Client: The target is a BTB domain-containing protein from Bilateria: MADLADDAVLFQASDFPSQGYSLMQDIRRQGKLCDVTLKVGDHKFTAHRIVLAATIPYFHAMFTHDMVECKQDEISIQGIEPSALEAMVNYAYCGQVQMDVTNVQSLLVAASFLQLHPVKEACCSFLEDR

The starting binder is: GESVADRLRRLLAKAKKEALRTLLATLIDVLEERPSERLVAIFAPYVDALERMLSEGGDDDEEEDDEDIDAYFEDGVSASEIFARIFFRRPQQ

Folding the sequences together gives this model.
């Protein structure tokens, strides 16, 4: 049996996922296509539900389980510093967070709240190395 | 023996302000999900300080005997701010 599929090749673009997230971050920073606002105190951050759900377990649960309360355009979050929430939103798009002795505490609280295990582990390792 | 996480749960049972409850829940989450002798050593003095604040407040002052650890923290203070105030007063290494 001749298998014509054996003549096929797979092309795969380099860095395709990271390039995609970088472009989505640019779009978010322009304020375009955003469909959710996160509010902490007097601070507001706009984002894309699909990116937050894909990268942050707290939002994955909120946005994908067909919950009535998740239909709000604005979501109030309590107990997290605005700067830490902003860092977690940036992490959702770029996979990076800058961590130092002045912010590791706020990042640990935010990562615990959002169930962001990689960031939580990084915070714990940072504390242990000190 | 009572673990640091158990001590944190006792403090959490007394805490009423959301910021303090968030901080205590964070520490419990960390110590139970990622147990580490080093993290215990880092957090134990912090827990000691919180327990002392409750104990010292109740020594000769009847209002401080009510186990309201929240009395040491003003309203509107975030969990991270509480964490930084206590943790900043100690070497973090």
């Amino acid at each position: 049996m001749a298998d014509l599929a054996d003549d096929a090749v797979l092309f795969q673009a380099s860095d395709f996922p990271s390039q995609g997230y970088s472009l989505m971050q640019d779009i978010r920073r322009q304020g375009k296509l955003c469909d959710v606002t996160l509010k902490v105190g007097d601070h507001k951050f706009t984002a894309h539900r699909i990116v937050l759900a894909a990268t942050i377990p707290y939002f994955h649960a909120m946005f994908t389980h067909d919950m009535v309360e998740c239909k709000q355009d604005e979501i109030s979050i309590q107990g997290i510093e605005p700067s830490a929430l902003e860092a977690m939103v940036n992490y959702a798009y770029c996979g990076q967070v800058q961590m130092d002795v002045t912010n590791v505490q706020s990042l640990l609280v935010a990562a615990s709240f959002l169930q962001l295990h990689p960031v939580k582990e990084a915070c714990c390792s940072f504390l242990e190395d000190r | 023996g009572e673990s640091v996480a158990d001590r944190l749960r006792r403090l959490l049972a007394k805490a009423k302000k959301e910021a303090l409850r968030t901080l205590l829940a964070t520490l419990i989450d960390v110590l139970e999900e990622r147990p580490s002798e080093r993290l215990v050593a880092i957090f134990a003095p912090y827990v000691d300080a919180l327990e002392r604040m409750l104990s010292e407040g109740g020594d000769d002052d009847e209002e401080e005997d009510d186990e309201d650890i929240d009395a040491y923290f003003e309203d509107g203070v975030s969990a991270s701010e509480i964490f930084a105030r206590i943790f900043f007063r100690r070497p973090q290494q």

Consultant: All structures and changes in binding here are computed, not measured.

Client: What's the likely effect of F83E on the binder?

Consultant: Likely a gain in binding, so this design becomes the template for further substitutions. Phe83, in helix 4, rests against target Gln105, whereas Glu83 has no stable partner. An unfavorable approach between binder Glu81 and target Glu81 also disappears, which may explain the gain.

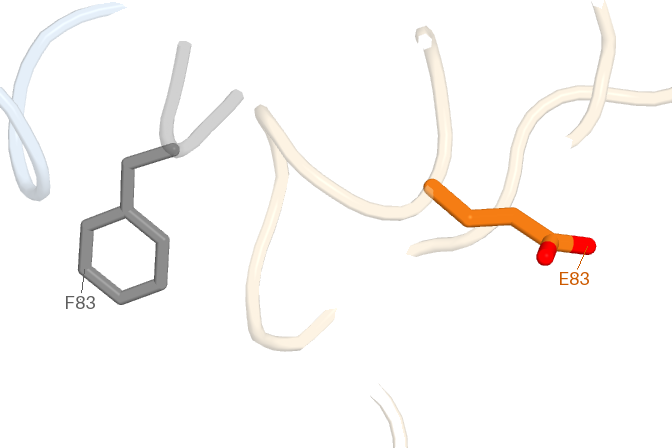
Position 83 in F83E, with no target residue near enough to draw; close-ups show old side chains in gray, new ones in orange and target residues in blue. Throughout, dashed lines are the polar contacts of just the one model drawn; only those that persist from model to model count as bonds in the text.

Client: Does R38H with Y46N lose or gain affinity relative to the template?

Consultant: It loses predicted affinity. In helix 3, Arg38 hydrogen-bonds to the backbone of target Glu128 and Arg130; the shorter histidine only lies against Glu128. Asn46 gives up tyrosine's faint contact with target Gln105. The lost bonds are a plausible cause, though either substitution could contribute.

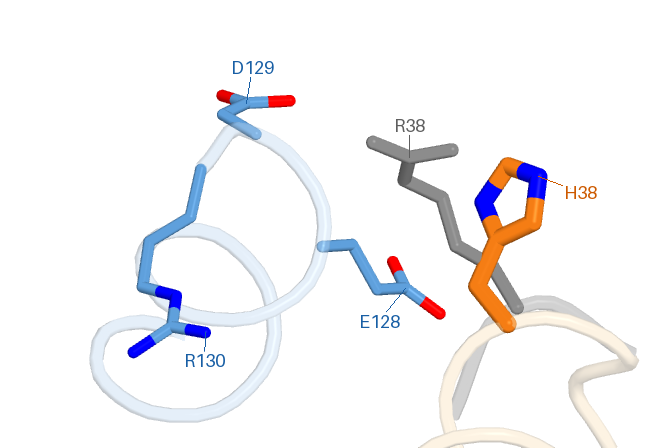
R38H beside target Glu128, Asp129 and Arg130.

Client: True or false: R85K with F87Y would outperform the template.

Consultant: False, the two are predicted to tie. Neither residue at 85 engages the target. At 87, in helix 4, the ring trades target Gln105 for Arg130 as the binder shifts.

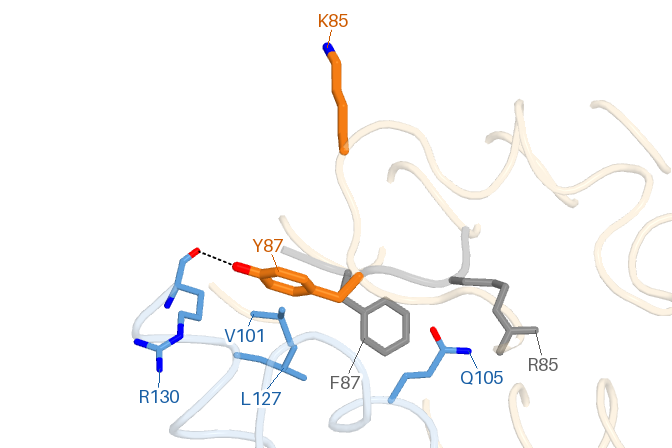
F87Y and R85K, with target Val101, Gln105, Leu127 and Arg130.

Client: Evaluate the effect of E18K with F43H on affinity.

Consultant: Predicted affinity falls sharply, and no reliable binding arrangement emerges. In the template, Glu18 in helix 2 lies against target Gln78, and Phe43 in helix 3 grazes target Leu108 and Leu127. A polar histidine may suit those leucines poorly, but the charge reversal at 18 could also be responsible.

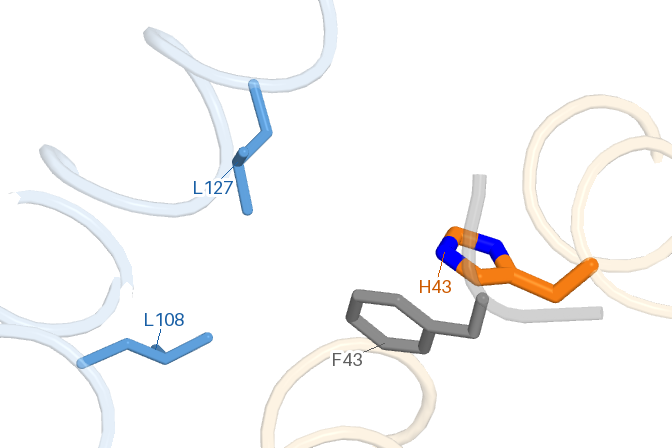
F43H laid onto the template's pose, near target Leu108 and Leu127.

Client: What's the likely effect of F87T?

Consultant: Likely a large loss in binding. Phe87 leans on target Gln105, and with threonine the complex cannot be modelled confidently. Since tyrosine is tolerated, this position appears to need a large ring.

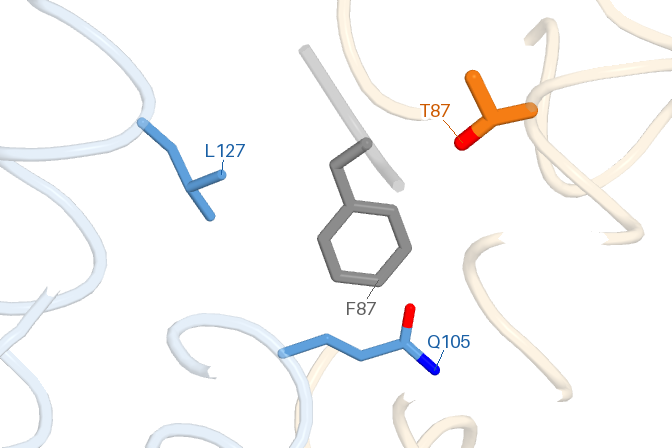
F87T laid onto the template's pose, near target Gln105 and Leu127.

Client: Does L23T with R85T lose or gain affinity?

Consultant: It gains affinity in the prediction and becomes the template. In helix 2, Leu23 only brushes target Gln105 and Val109, while the smaller Thr23 settles against Val109. Position 85 stays out of contact. A closer fit may help, but the substitutions come together, and hydrogen bonds to target Ser112 and His117 are lost.

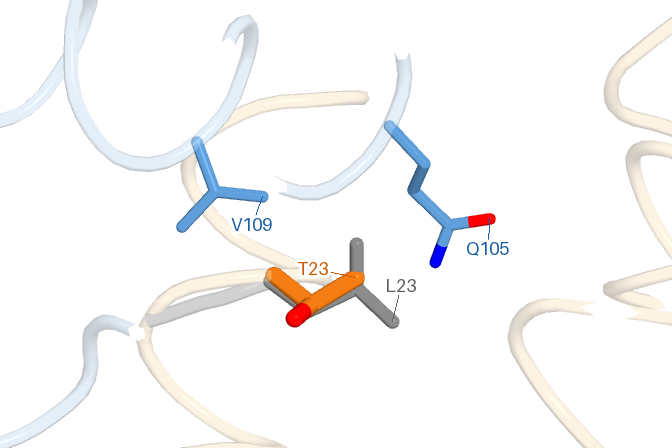
L23T beside target Gln105 and Val109.

Client: True or false: A79P with F88R would bind better than the template.

Consultant: False, it is expected to underperform. Neither helix 4 position holds a steady contact before or after, so the contacts leave this unexplained.

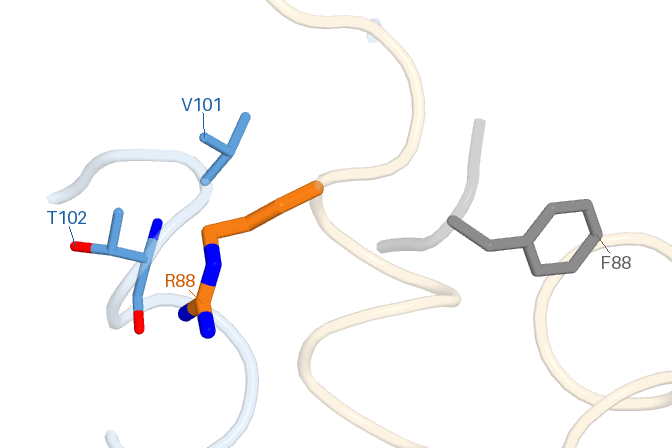
F88R, with the old binder laid onto the new pose, near target Val101 and Thr102.

Client: Evaluate the effect of L39G.

Consultant: Computed affinity drops steeply, with no dependable placement of the binder. Leu39, in helix 3, nestles against target Cys124, Leu127 and Glu128. Glycine removes that nonpolar bulk and may also loosen the helix.

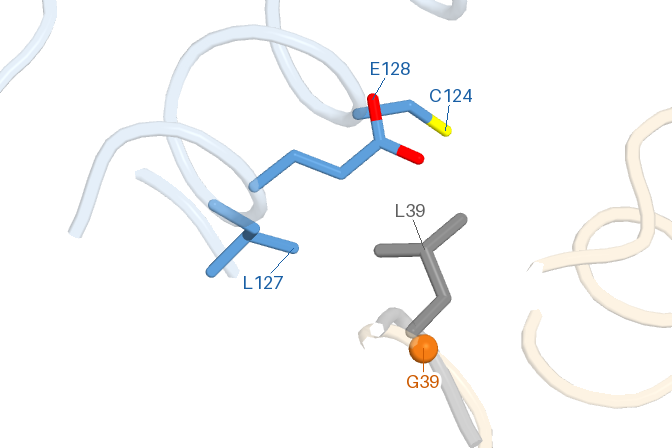
L39G laid onto the template's pose, near target Cys124, Leu127 and Glu128.

Client: What's the likely effect of I42L with F43I?

Consultant: Likely a loss in binding. Leu42 keeps isoleucine's contact with target Leu127, but Ile43 loses phenylalanine's light touch there, and binder Leu39 also slips off it. Binder Phe88 picks up target Gln105, apparently too little to offset the thinner cover on Leu127.

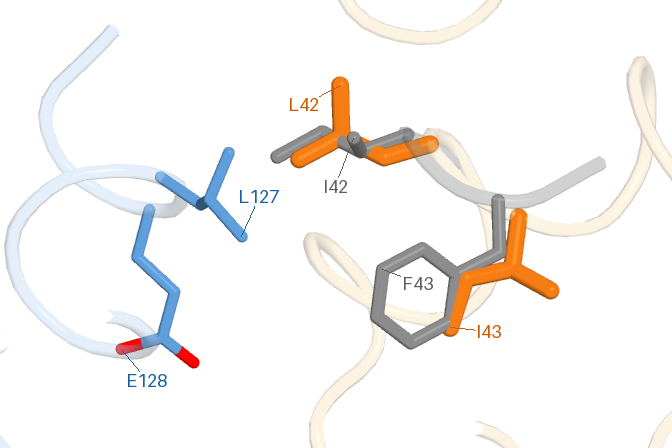
I42L and F43I beside target Leu127 and Glu128.

Client: Does T26W with R90V lose or gain affinity?

Consultant: It loses much of its predicted affinity, and the binder's position becomes uncertain. Thr26, in helix 2, fits against target Leu108, Val109 and Ser112, where tryptophan is probably too bulky. Loop residue Arg90 only skims target Val101 and Arg130, making it the less likely cause, though that is not isolated.

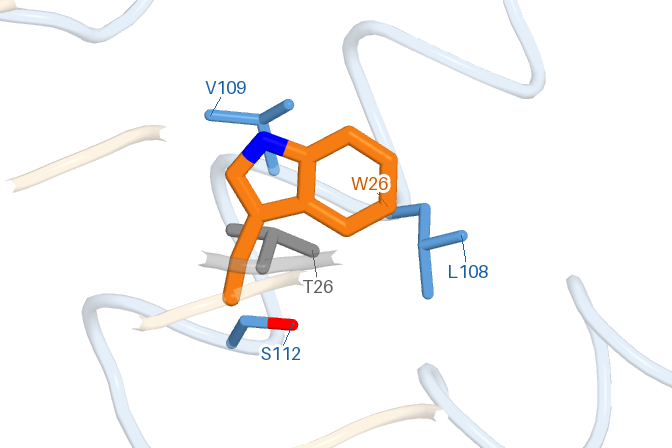
T26W beside target Leu108, Val109 and Ser112.

Client: True or false: E83F with F88R would outperform the template.

Consultant: True, according to the prediction, and it becomes the template. Glu83 by now touches target Gln105 but sits near the like-charged target Glu81. Restoring phenylalanine removes that repulsion and adds packing on target Leu127. Arg88, unlike Phe88, reaches target Val101, and binder Tyr46 gains a hydrogen bond to Gln105. Both substitutions run against earlier results, so their value seems to depend on the surrounding residues.

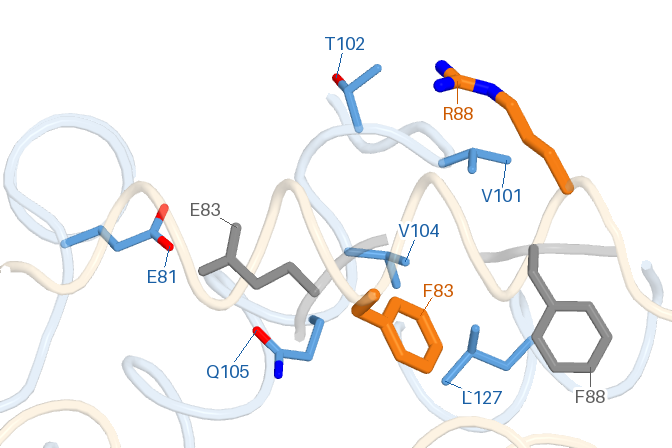
E83F and F88R, with target Glu81, Val101, Gln105 and Leu127.

Client: Evaluate the effect of I69R with A79P.

Consultant: Predicted affinity increases, and both enter the template. In a binder loop, Ile69 has no partner, while Arg69 forms a salt bridge with target Asp42. Pro79 sits against target Glu81, which alanine merely grazes, and the backbone of binder Ser80 gains a hydrogen bond to target Gln105. Either substitution could be behind the gain.

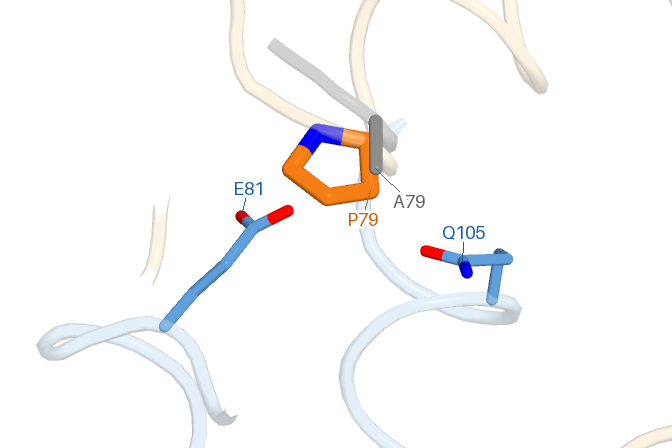
A79P beside target Glu81 and Gln105.

Client: What's the likely effect of R69Q with F87Y?

Consultant: Likely no real change. Gln69 loses the salt bridge to target Asp42. Tyr87 keeps the ring's packing on target Val101, Leu127 and Arg130 and adds a hydrogen bond to the Leu127 backbone. These effects may cancel, or both may be small.

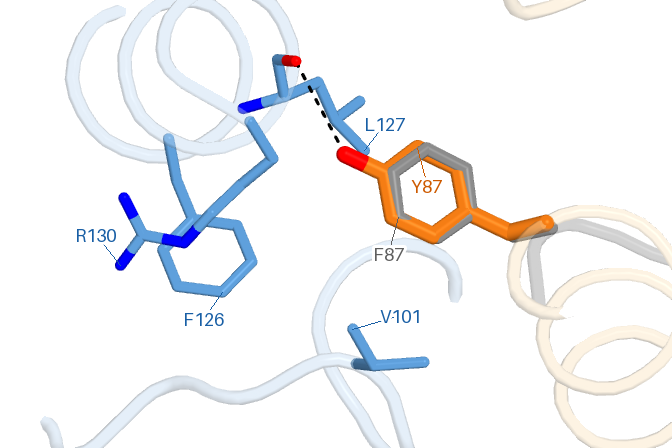
F87Y among target Val101, Phe126, Leu127 and Arg130.

Client: Does R34K with F83S lose or gain affinity?

Consultant: It loses heavily in modelled affinity. Loop residue Arg34 lies across target Glu121 and Cys124, with salt bridges to Glu121 and Glu128; lysine holds none of these despite its charge. Ser83 hydrogen-bonds to target Gln105 but gives up the ring's packing there and on Leu127. Both losses could matter.

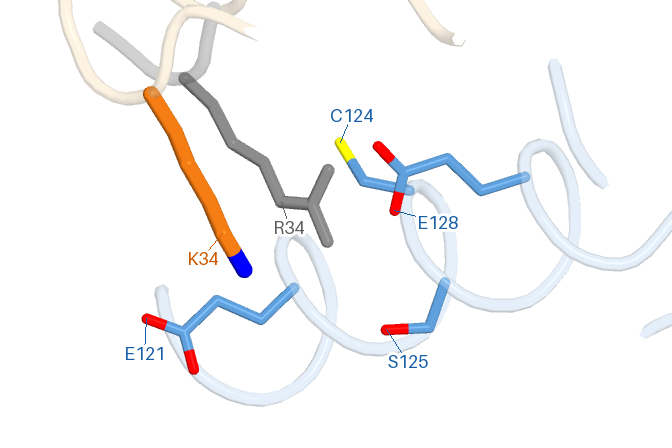
R34K beside target Glu121, Cys124, Ser125 and Glu128.

Client: True or false: L54E with A71V would outperform the template.

Consultant: False, a tie is predicted. Position 54, in helix 3, makes no lasting target contact either way. In the loop, Val71, like alanine, only skirts target Val40, Ile80 and Pro82.

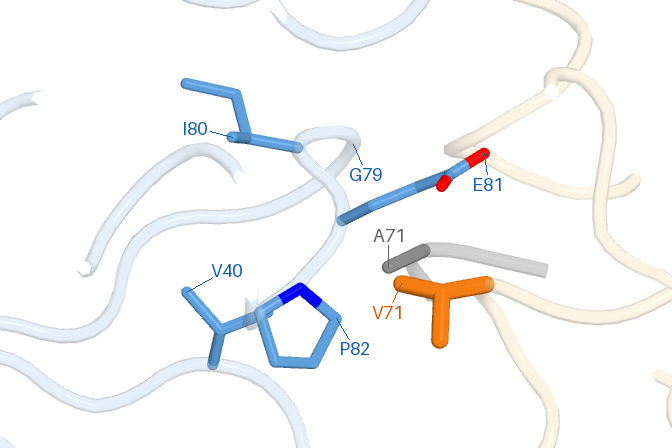
A71V near target Val40, Ile80 and Pro82.

Client: Evaluate the effect of T22V with R34Y.

Consultant: No discernible effect on computed affinity. In helix 2, Val22 keeps threonine's contact with target Gly79 but loses Val109. Tyr34 forfeits the salt bridges yet still covers target Glu121 and Cys124, suggesting that packing here may matter more than charge.

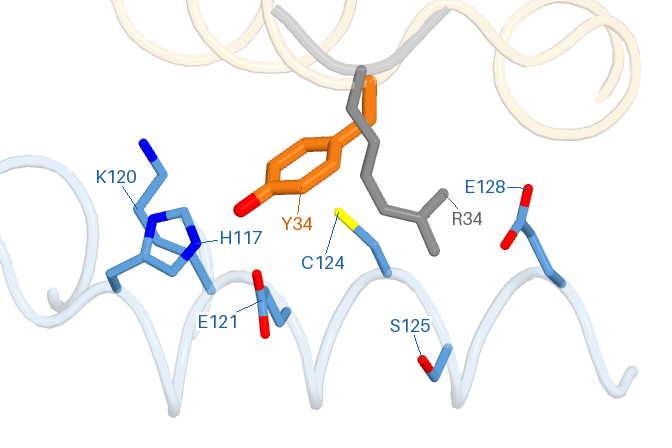
R34Y beside target Glu121, Cys124 and Glu128.

Client: What's the likely effect of R90F?

Consultant: Likely no real change. Either side chain only brushes target Arg130. Binder Gln92 and Gln93 gain contacts with that arginine, while binder Ser80 loses backbone hydrogen bonds to target Glu81 and Gln105, possibly an even trade.

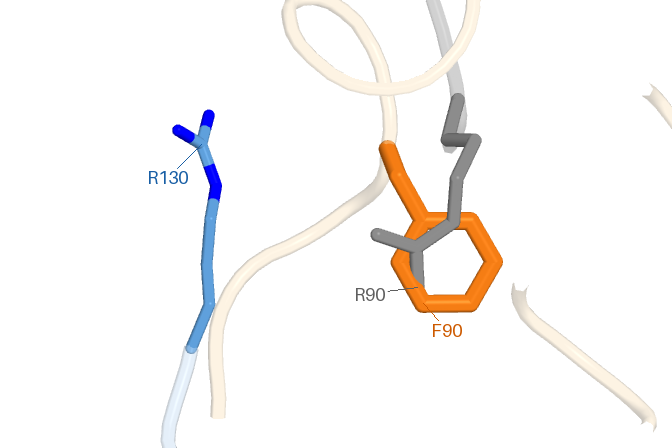
R90F beside target Arg130.

Client: Which design is best overall?

Consultant: The template carrying L23T, I69R, A79P, R85T and F88R, with Phe83 restored. It is predicted to bind far better than the starting binder, with a confidently modelled interface.

Its sequence is: GESVADRLRRLLAKAKKEALRTTLATLIDVLEERPSERLVAIFAPYVDALERMLSEGGDDDEEEDDEDRDAYFEDGVSPSEIFATIFRRRPQQ

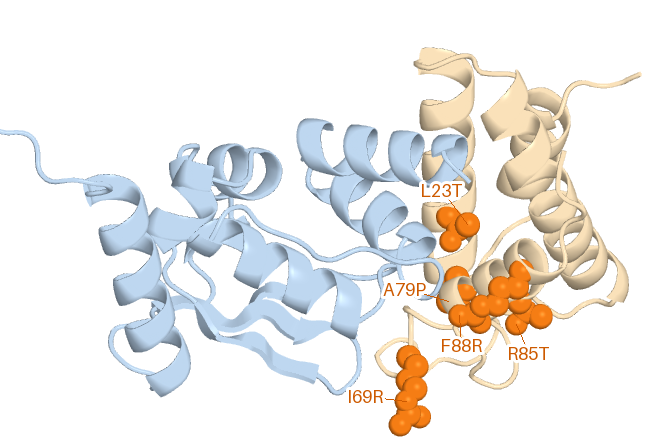
The final complex, with the target in pale blue, the binder in pale orange and side chains that differ from the start as orange spheres.

Client: What does this target want from a binder?

Consultant: The predictions favor nonpolar cover around target Leu108, Cys124 and Leu127, supplied by binder Leu39, Ile42, Phe43 and, in the final setting, Phe83. Position 87 seems to need an aromatic ring, phenylalanine or tyrosine. Near target Val109, compact threonines fit at 23 and 26.

Around that core, they favor Arg38 reaching the target backbone at Glu128 and Arg130, and arginine or tyrosine at 34 lying across target Glu121 and Cys124. Tyr46 and Ser80 hydrogen-bond to target Gln105, Pro79 rests on target Glu81, and Arg69 offers a possibly dispensable salt bridge to target Asp42.

They argue against glycine at 39, threonine at 87 and, judging from paired substitutions, a bulky residue at 26, lysine at 34, serine at 83 or replacing Phe43. Acidic side chains close to target Glu81 also look best avoided.